Designing a nanobody against an Activator of Hsp90 ATPase 1 family protein

The target, from Flavobacteriaceae and possibly one domain of a larger protein: MIPIVVKIETNASKEKIWQAITEVNQMTKWFFEKIPDFEAKVGFETSFNVKSTTRDFYHQWKVKEVMLYERISYAWNYKDIIGESLSVFEIEDVDGKSILTISCFGLESLPKNIPEFTRESCLGGWNYFANRLKEYLEK

The starting nanobody: EVQLVESGGGLVQPGGSLRLSCVGSGRTESIFIMGWYRQAPGQEPEFLARITRSGSAEYADSVKGRFTISRDLAKSTVYLQMDYLKPEDTAVYYCNASIGFGAVIAWGQGTQVTVSS

The two are predicted to dock like this:
Amino acid sequence: MIPIVVKIETNASKEKIWQAITEVNQMTKWFFEKIPDFEAKVGFETSFNVKSTTRDFYHQWKVKEVMLYERISYAWNYKDIIGESLSVFEIEDVDGKSILTISCFGLESLPKNIPEFTRESCLGGWNYFANRLKEYLEK
Amino acid sequence: EVQLVESGGGLVQPGGSLRLSCVGSGRTESIFIMGWYRQAPGQEPEFLARITRSGSAEYADSVKGRFTISRDLAKSTVYLQMDYLKPEDTAVYYCNASIGFGAVIAWGQGTQVTVSS
Repeated sequence: MIPIVVKIETNASKEKIWQAITEVNQMTKWFFEKIPDFEAKVGFETSFNVKSTTRDFYHQWKVKEVMLYERISYAWNYKDIIGESLSVFEIEDVDGKSILTISCFGLESLPKNIPEFTRESCLGGWNYFANRLKEYLEK
Repeated sequence: EVQLVESGGGLVQPGGSLRLSCVGSGRTESIFIMGWYRQAPGQEPEFLARITRSGSAEYADSVKGRFTISRDLAKSTVYLQMDYLKPEDTAVYYCNASIGFGAVIAWGQGTQVTVSS
């Protein structure tokens, strides 16, 4: 399936972007505020609950790849919900600016009857977080 | 950020109707699910209705057939039409906005609805 892809262009350095997406005290400023801990280390696991209007979404993440200042990916599933996606963050320099690309693979494995998991909903969610990250980086 | 403001509450007699509005401002283009809740004193909030950006609506059984959620995307506004109101519907009514991944990103301040003779 075609992944969701969202891109951020910023003057922030690759190092600053890396810190914003891997240090939990920064991640909680633009991403989920309930993230309890995070380490950019292959095999690191974290989980947290986000209660929506009708159910609990117990997020479960496991870091899959780490290339310092370049790339991090983690598997993303939910307690008691079938399916798993992969989120990939990639940082590159292009013409004196940094580009962060966020790709989300495997959304088709999640239940189709849960509106929070539709492609439209997830694309909206990534756009929301990406815009918050861009503002955070450029403050 | 996204900010939400409810309006349209008030005092109404049993059997009457009210239409609540929830106006969003800020980065409202990311909002894909908006919902209505109510809370009576000393109780946990009760889910009433939600609507997706595509227009699919879901209702709590307690209000199905009496309450109708709708939206105006151009005005970033969601509405709750409440018909055949009962004293049990007395509460503060809140709207919220959420995105994918189960994240609620904004709540309104609430609007009081009182159903009393």

Both chains are numbered sequentially, with no antibody numbering scheme. All structures here are computed, and every verdict on binding is a prediction from a modeled interface rather than a measurement.

The target site includes a helical stretch from Glu120 to Glu135, with Pro115, Glu116 and Thr118 just before it. Its Phe32, Trp76, Trp126 and Phe129 form an aromatic pocket, near Val50, Ser52, Thr53 and Thr54. The nanobody meets this surface with all three CDR loops and some framework. Each candidate is made from the template, the best design so far, and compared with it.

We begin with Phe32→His in the binder's CDR1, where the phenyl ring rests against target Glu120, Ser121 and Gly124. My guess from the model is that binding is about unchanged, so the template stays. Histidine keeps Glu120 and Ser121, loses Gly124 and adds a hydrogen bond to Ser121. The polar gain may simply offset the lost packing.

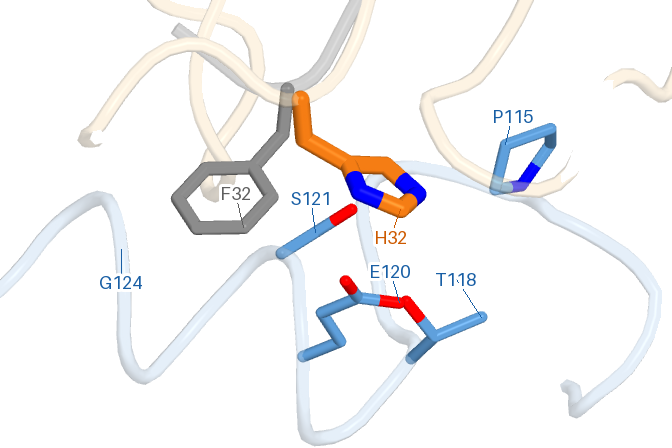
Phe32→His beside target Glu120, Ser121 and Gly124, with the old side chain gray, the new one orange and target residues blue. The close-ups each come from a single predicted structure, whose polar contacts are dashed; a bond that most other predictions lack is treated as absent in the text.

Next comes Phe101→Tyr in CDR3. This phenylalanine sits among the target's Phe32, Trp76, Cys122, Gly125, Trp126 and Phe129, and its backbone hydrogen-bonds to target His59. I'd call the swap a predicted loser for binding, and it is dropped. The model cannot place the candidate confidently. A plausible reason is that the added hydroxyl finds neither room nor a partner in a largely nonpolar pocket.

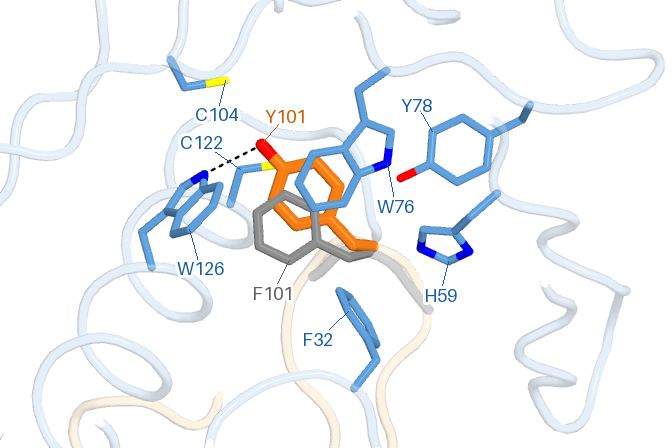
Phe101→Tyr among target Phe32, His59, Trp76, Tyr78 and Trp126.

Now take Ser30→Asn + Ile33→Leu + Ala103→Leu. In CDR1, Ser30 touches target Tyr128 and Ile33 lies on Pro115 and Glu116, while Ala103 in CDR3 touches target Phe32. Benchmarked against the template, this candidate ranks higher for predicted binding, and all three swaps carry forward. Asn30 spreads across target Gly124, Asn127 and Tyr128, Leu103 reaches Val50 and Phe129, and Leu33 only grazes Glu116. Elsewhere, binder Phe32 picks up Pro115, while Phe101 loses its His59 bond and Cys122 contact. Broader packing may explain the gain, but no single swap can claim it.

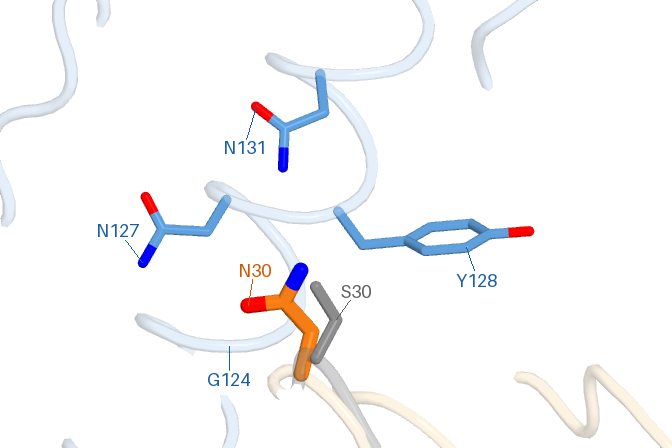
Ser30→Asn beside target Gly124, Asn127, Tyr128 and Asn131.

Consider Arg27→Glu + Phe32→Pro + Gly102→Val. Arg27 in CDR1 forms a salt bridge with target Glu135, and binder Phe32 covers Pro115, Glu120 and Ser121. Gly102 in CDR3 brushes target Val50, Lys51, Ser52, Phe57 and Glu116. My guess from the prediction is that binding weakens greatly, and we keep the template. No reliable pose emerges. Charge repulsion at 27, a constrained backbone at 32 and crowding at 102 are all possible causes.

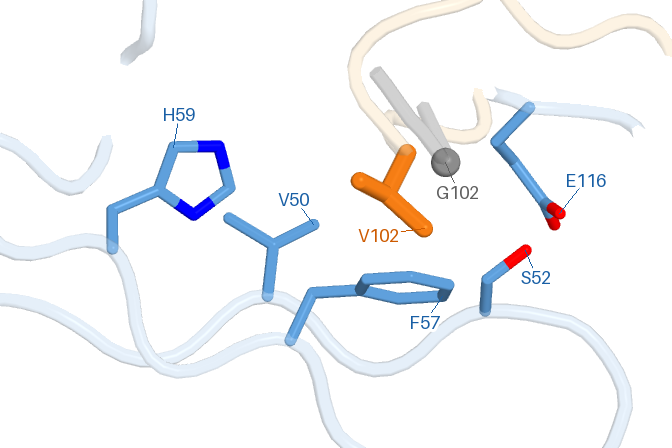
Gly102→Val near target Val50, Ser52, Phe57 and Glu116.

Another candidate carries Asn30→Glu + Asn96→Ser + Phe101→Tyr. Asn30 lies along target Gly124, Asn127 and Tyr128, Asn96 at the base of CDR3 skims Thr53, and Phe101 occupies the aromatic pocket. I'd call this a heavy loser for predicted binding, so it is set aside. Its placement is uncertain. Tyr101 was already unfavorable alone, so we learn little about its companions.

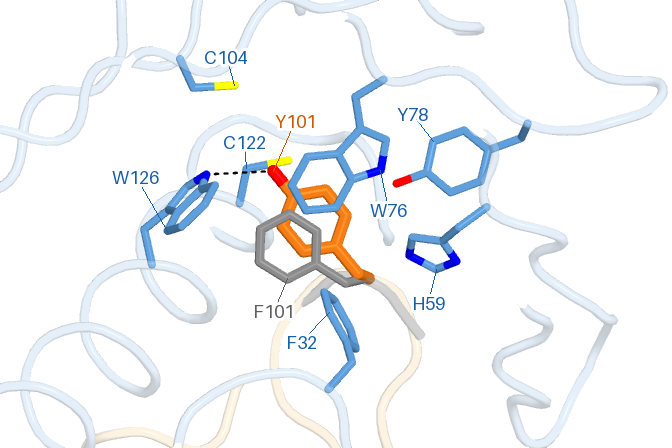
Phe101→Tyr with target Phe32, Trp76, Cys122 and Trp126 around it.

We return to CDR1 with Phe32→Asn, replacing the ring that contacts target Pro115, Glu120 and Ser121. Against the template, it ranks far higher for predicted binding and becomes the new template. Asparagine still meets Glu120 and Ser121, and hydrogen-bonds to both Thr118 and Ser121. Binder Leu33 settles onto Pro115 and Glu116, and Phe101 regains its His59 bond, although Asn30 lets go of Tyr128 and Leu103 of Val50. Histidine bonded to Ser121 without benefit, so that bond alone seems insufficient. The compact amide probably suits this polar patch and leaves its neighbor room to pack.

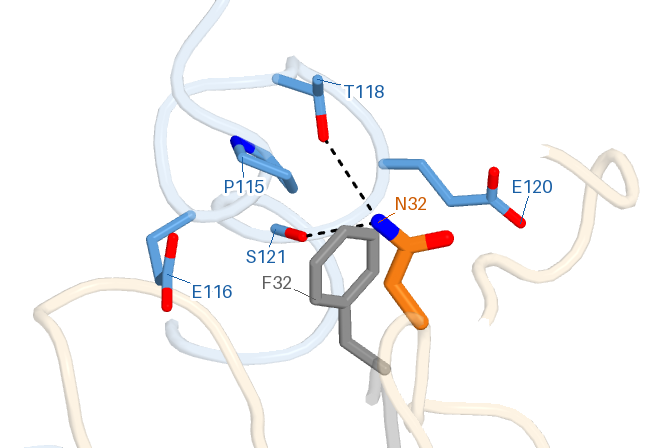
Phe32→Asn beside target Pro115, Thr118, Glu120 and Ser121.

Next is Leu33→His + Arg53→Trp + Ile99→Tyr. Leu33 rests on target Pro115 and Glu116, Arg53 in CDR2 hardly reaches Glu120, and Ile99 in CDR3 lies against Gly124, Gly125 and Tyr128. My guess is that the trio sharply weakens binding, as modeled, and none is kept. There is no dependable pose. Each swap introduces a ring, which may overfill the interface, but their effects cannot be separated.

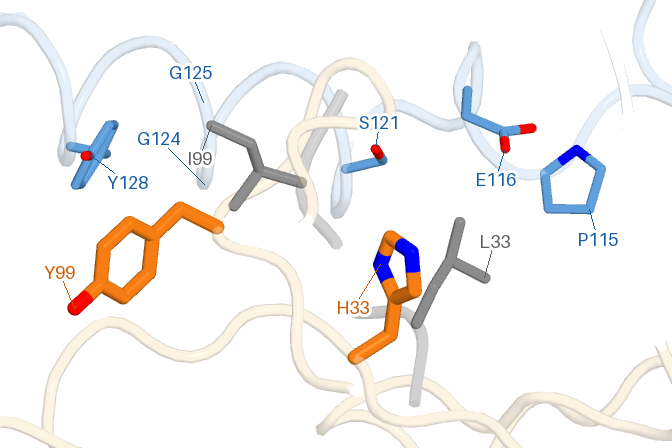
Ile99→Tyr and Leu33→His near target Pro115, Glu116, Gly124, Gly125 and Tyr128.

Within CDR3, take Phe101→Trp + Gly102→Ser + Ile105→Leu. Phe101 fills the pocket, Gly102 passes lightly by target Val50 and Ser52, and Ile105 leans on Tyr128. I'd expect this to be a major loser for binding, and the template stands. The model settles on no clear arrangement. The larger indole or the new side chain at 102 could crowd the loop, though no swap is isolated here.

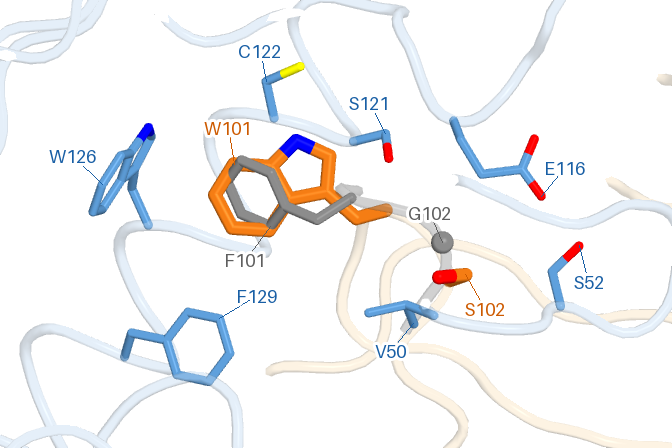
Phe101→Trp and Gly102→Ser near target Val50, Ser52, Trp126 and Phe129.

Now comes Asn32→Asp, at the amide that bonds to target Thr118 and Ser121 and touches Glu120. Benchmarked against the template, it ranks far lower for predicted binding and is discarded. Aspartate retains only packing against Ser121, and a backbone bond gained from binder Gly100 to Ser121 does not compensate. The shape is nearly the same, so chemistry is the likely cause: aspartate gives up the amide's hydrogen-bond donor and brings negative charge near target Glu120.

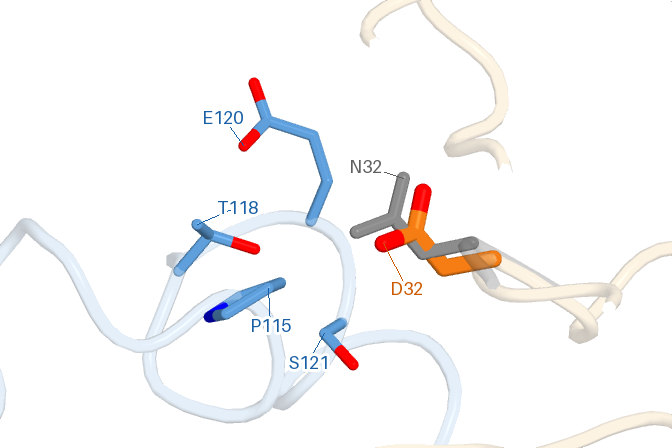
Asn32→Asp beside target Thr118, Glu120 and Ser121.

Gly102→Ala adds a methyl group where the binder skims target Val50, Lys51, Ser52, Phe57 and Glu116. My guess from the model is that it weakens binding severely, so glycine stays. The candidate has no convincing pose. Space may be too tight for any side chain, or the loop may need backbone angles that favor glycine. Either would fit the earlier candidates with valine and serine here.

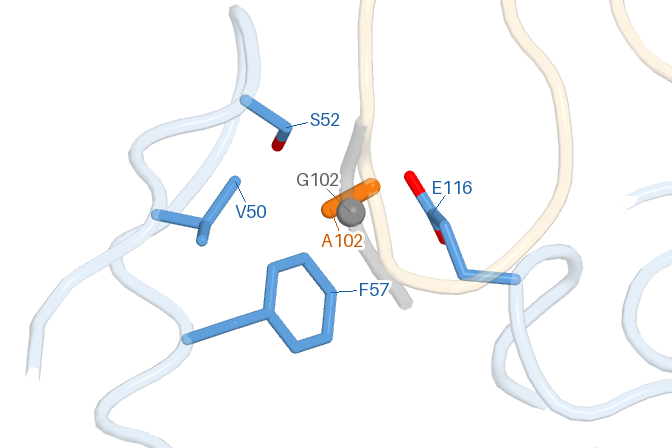
Gly102→Ala near target Val50, Ser52, Phe57 and Glu116.

Ile31→Val shortens a CDR1 residue with no steady hold on the target. I'd call it neutral for predicted binding, and the template is unchanged. Valine makes no lasting contact either, though binder Val104 now touches target Ser52. Position 31 probably contributes little directly.

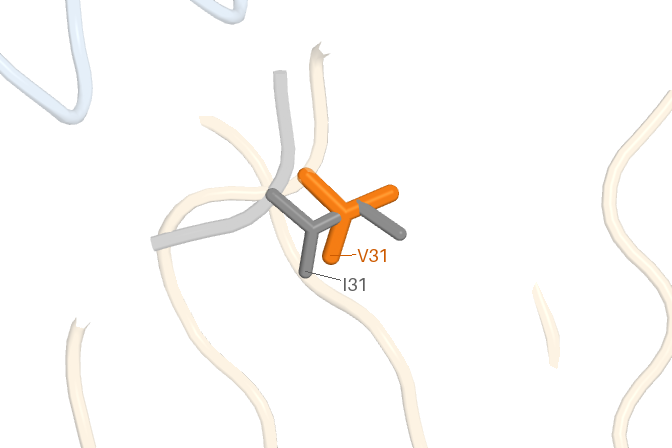
Ile31→Val, with no target residue close enough to be drawn.

Leu103→Gly removes the side chain lying against target Phe129. Compared with the template, it ranks lower for predicted binding, so leucine remains. Glycine only brushes target Val50. Elsewhere, binder Ile99 reaches Phe129, Pro45 touches Thr53, and Phe101 makes a backbone bond with Glu116. These gains apparently cannot replace leucine's hydrophobic cover, and glycine may also loosen the loop.

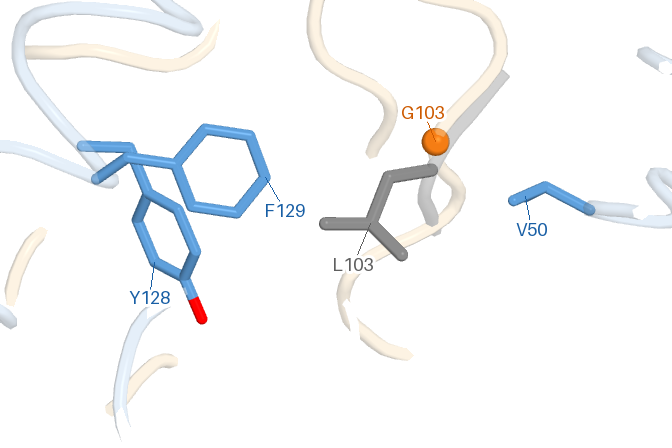
Leu103→Gly near target Val50, Tyr128 and Phe129.

Consider Gly100→Leu + Phe101→Tyr + Val104→Thr, all in CDR3. Gly100 hydrogen-bonds to target Ser121, backbone to backbone, Phe101 sits in the pocket, and Val104 has no consistent contact. My guess is that predicted binding weakens drastically, and we leave these behind. The pose is unresolved. Tyr101 is again a suspect, and leucine at 100 may obstruct the close backbone approach.

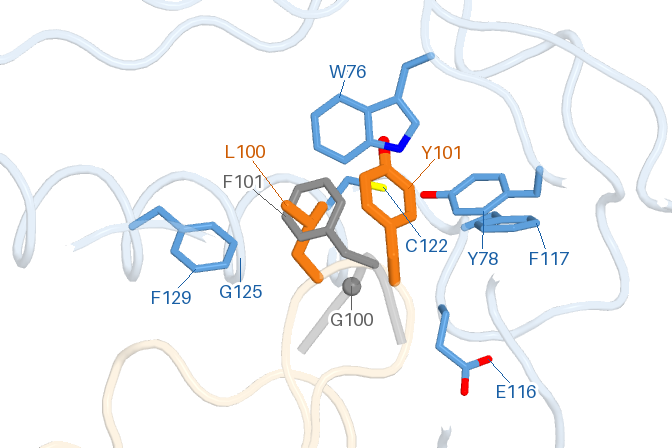
Phe101→Tyr and Gly100→Leu near target Trp76, Cys122, Gly125 and Phe129.

Ser98→Thr alters a CDR3 residue that makes no regular contact with the target. I'd call it a predicted winner for binding, and it joins the template. Threonine just grazes target Glu116, too little to explain the gain. Its branched side chain might steady the loop, but that is conjecture.

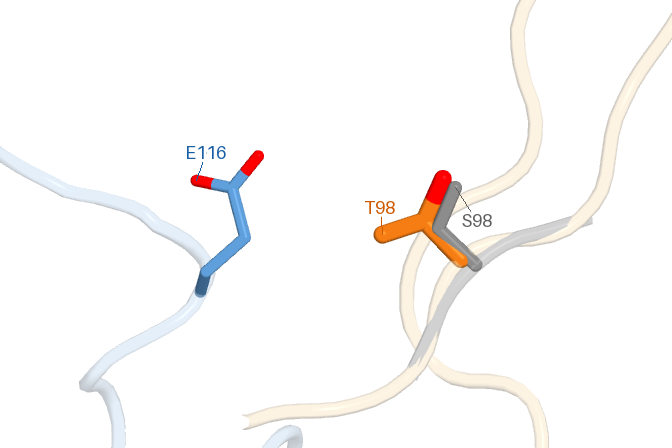
Ser98→Thr near target Glu116.

In CDR2, Arg50→Ile replaces the salt-bridge partner of target Glu116. Benchmarked against the template, it ranks far lower for predicted binding and is not kept. Isoleucine makes no stable contact. Short and uncharged, it presumably cannot replace arginine's reach or its attraction to the carboxylate.

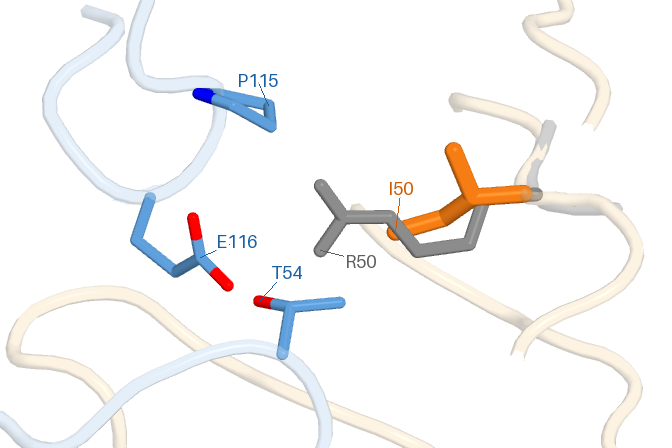
Arg50→Ile near target Thr54, Pro115 and Glu116.

Arg50→Glu reverses the charge on the binder's side of that same salt bridge. My guess from the prediction is that binding weakens greatly, so arginine stays. Glutamate barely reaches target Pro115. Repulsion may contribute, but since isoleucine also fares badly, losing the bridge to Glu116 is the simplest shared explanation.

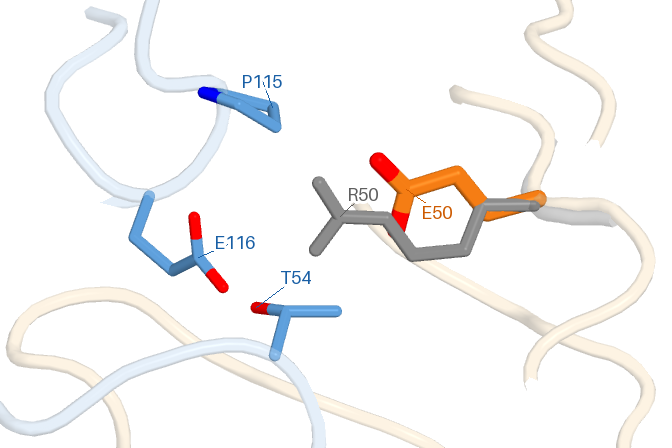
Arg50→Glu near target Thr54, Pro115 and Glu116.

Now take Asn30→Leu + Arg50→Trp + Phe101→Leu. Asn30 touches target Gly124 and Asn127, Arg50 pairs with Glu116, and Phe101 nestles in the pocket. I'd call this a substantial loser for predicted binding, and the template holds. No trustworthy pose is found. Losing Arg50 could suffice, so we cannot judge either leucine separately.

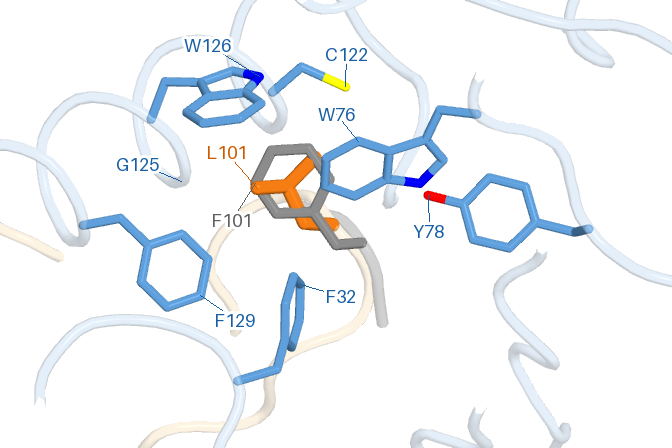
Phe101→Leu among target Phe32, Trp76, Trp126 and Phe129.

The best design overall carries Ser30→Asn + Phe32→Asn + Ile33→Leu + Ser98→Thr + Ala103→Leu. Its predicted binding is far better than the start's, and its interface is modeled with confidence.

Its sequence: EVQLVESGGGLVQPGGSLRLSCVGSGRTENINLMGWYRQAPGQEPEFLARITRSGSAEYADSVKGRFTISRDLAKSTVYLQMDYLKPEDTAVYYCNATIGFGLVIAWGQGTQVTVSS

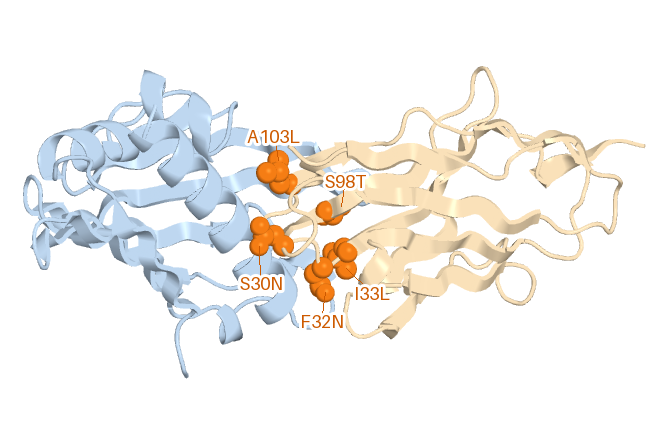
The final complex, with the target pale blue, the binder pale orange and side chains that differ from the start as orange spheres.

What does this target want? The predictions favor phenylalanine at binder position 101 in the aromatic pocket, side-chain-free glycine at 102, and arginine at 50 to pair with target Glu116. At 32 they favor a small neutral amide, whose bond to target Ser121 persists in the final model, though the Thr118 bond does not. They also prefer leucine to glycine at 103, against target Phe129, and threonine to serine at 98.

Other contacts belong to the favored design but were never tested singly. Binder Asn30, Ile99 and Ile105 lie along the target helix, Gly100 bonds to Ser121, Leu33 covers Pro115 and Glu116, and Arg27 pairs with Glu135. Binder Tyr37, Asn96 and Trp107 gather around target Thr53. The predictions advise against acidic residues at 32 or 50, a hydroxyl on the ring at 101, and even a methyl group at 102.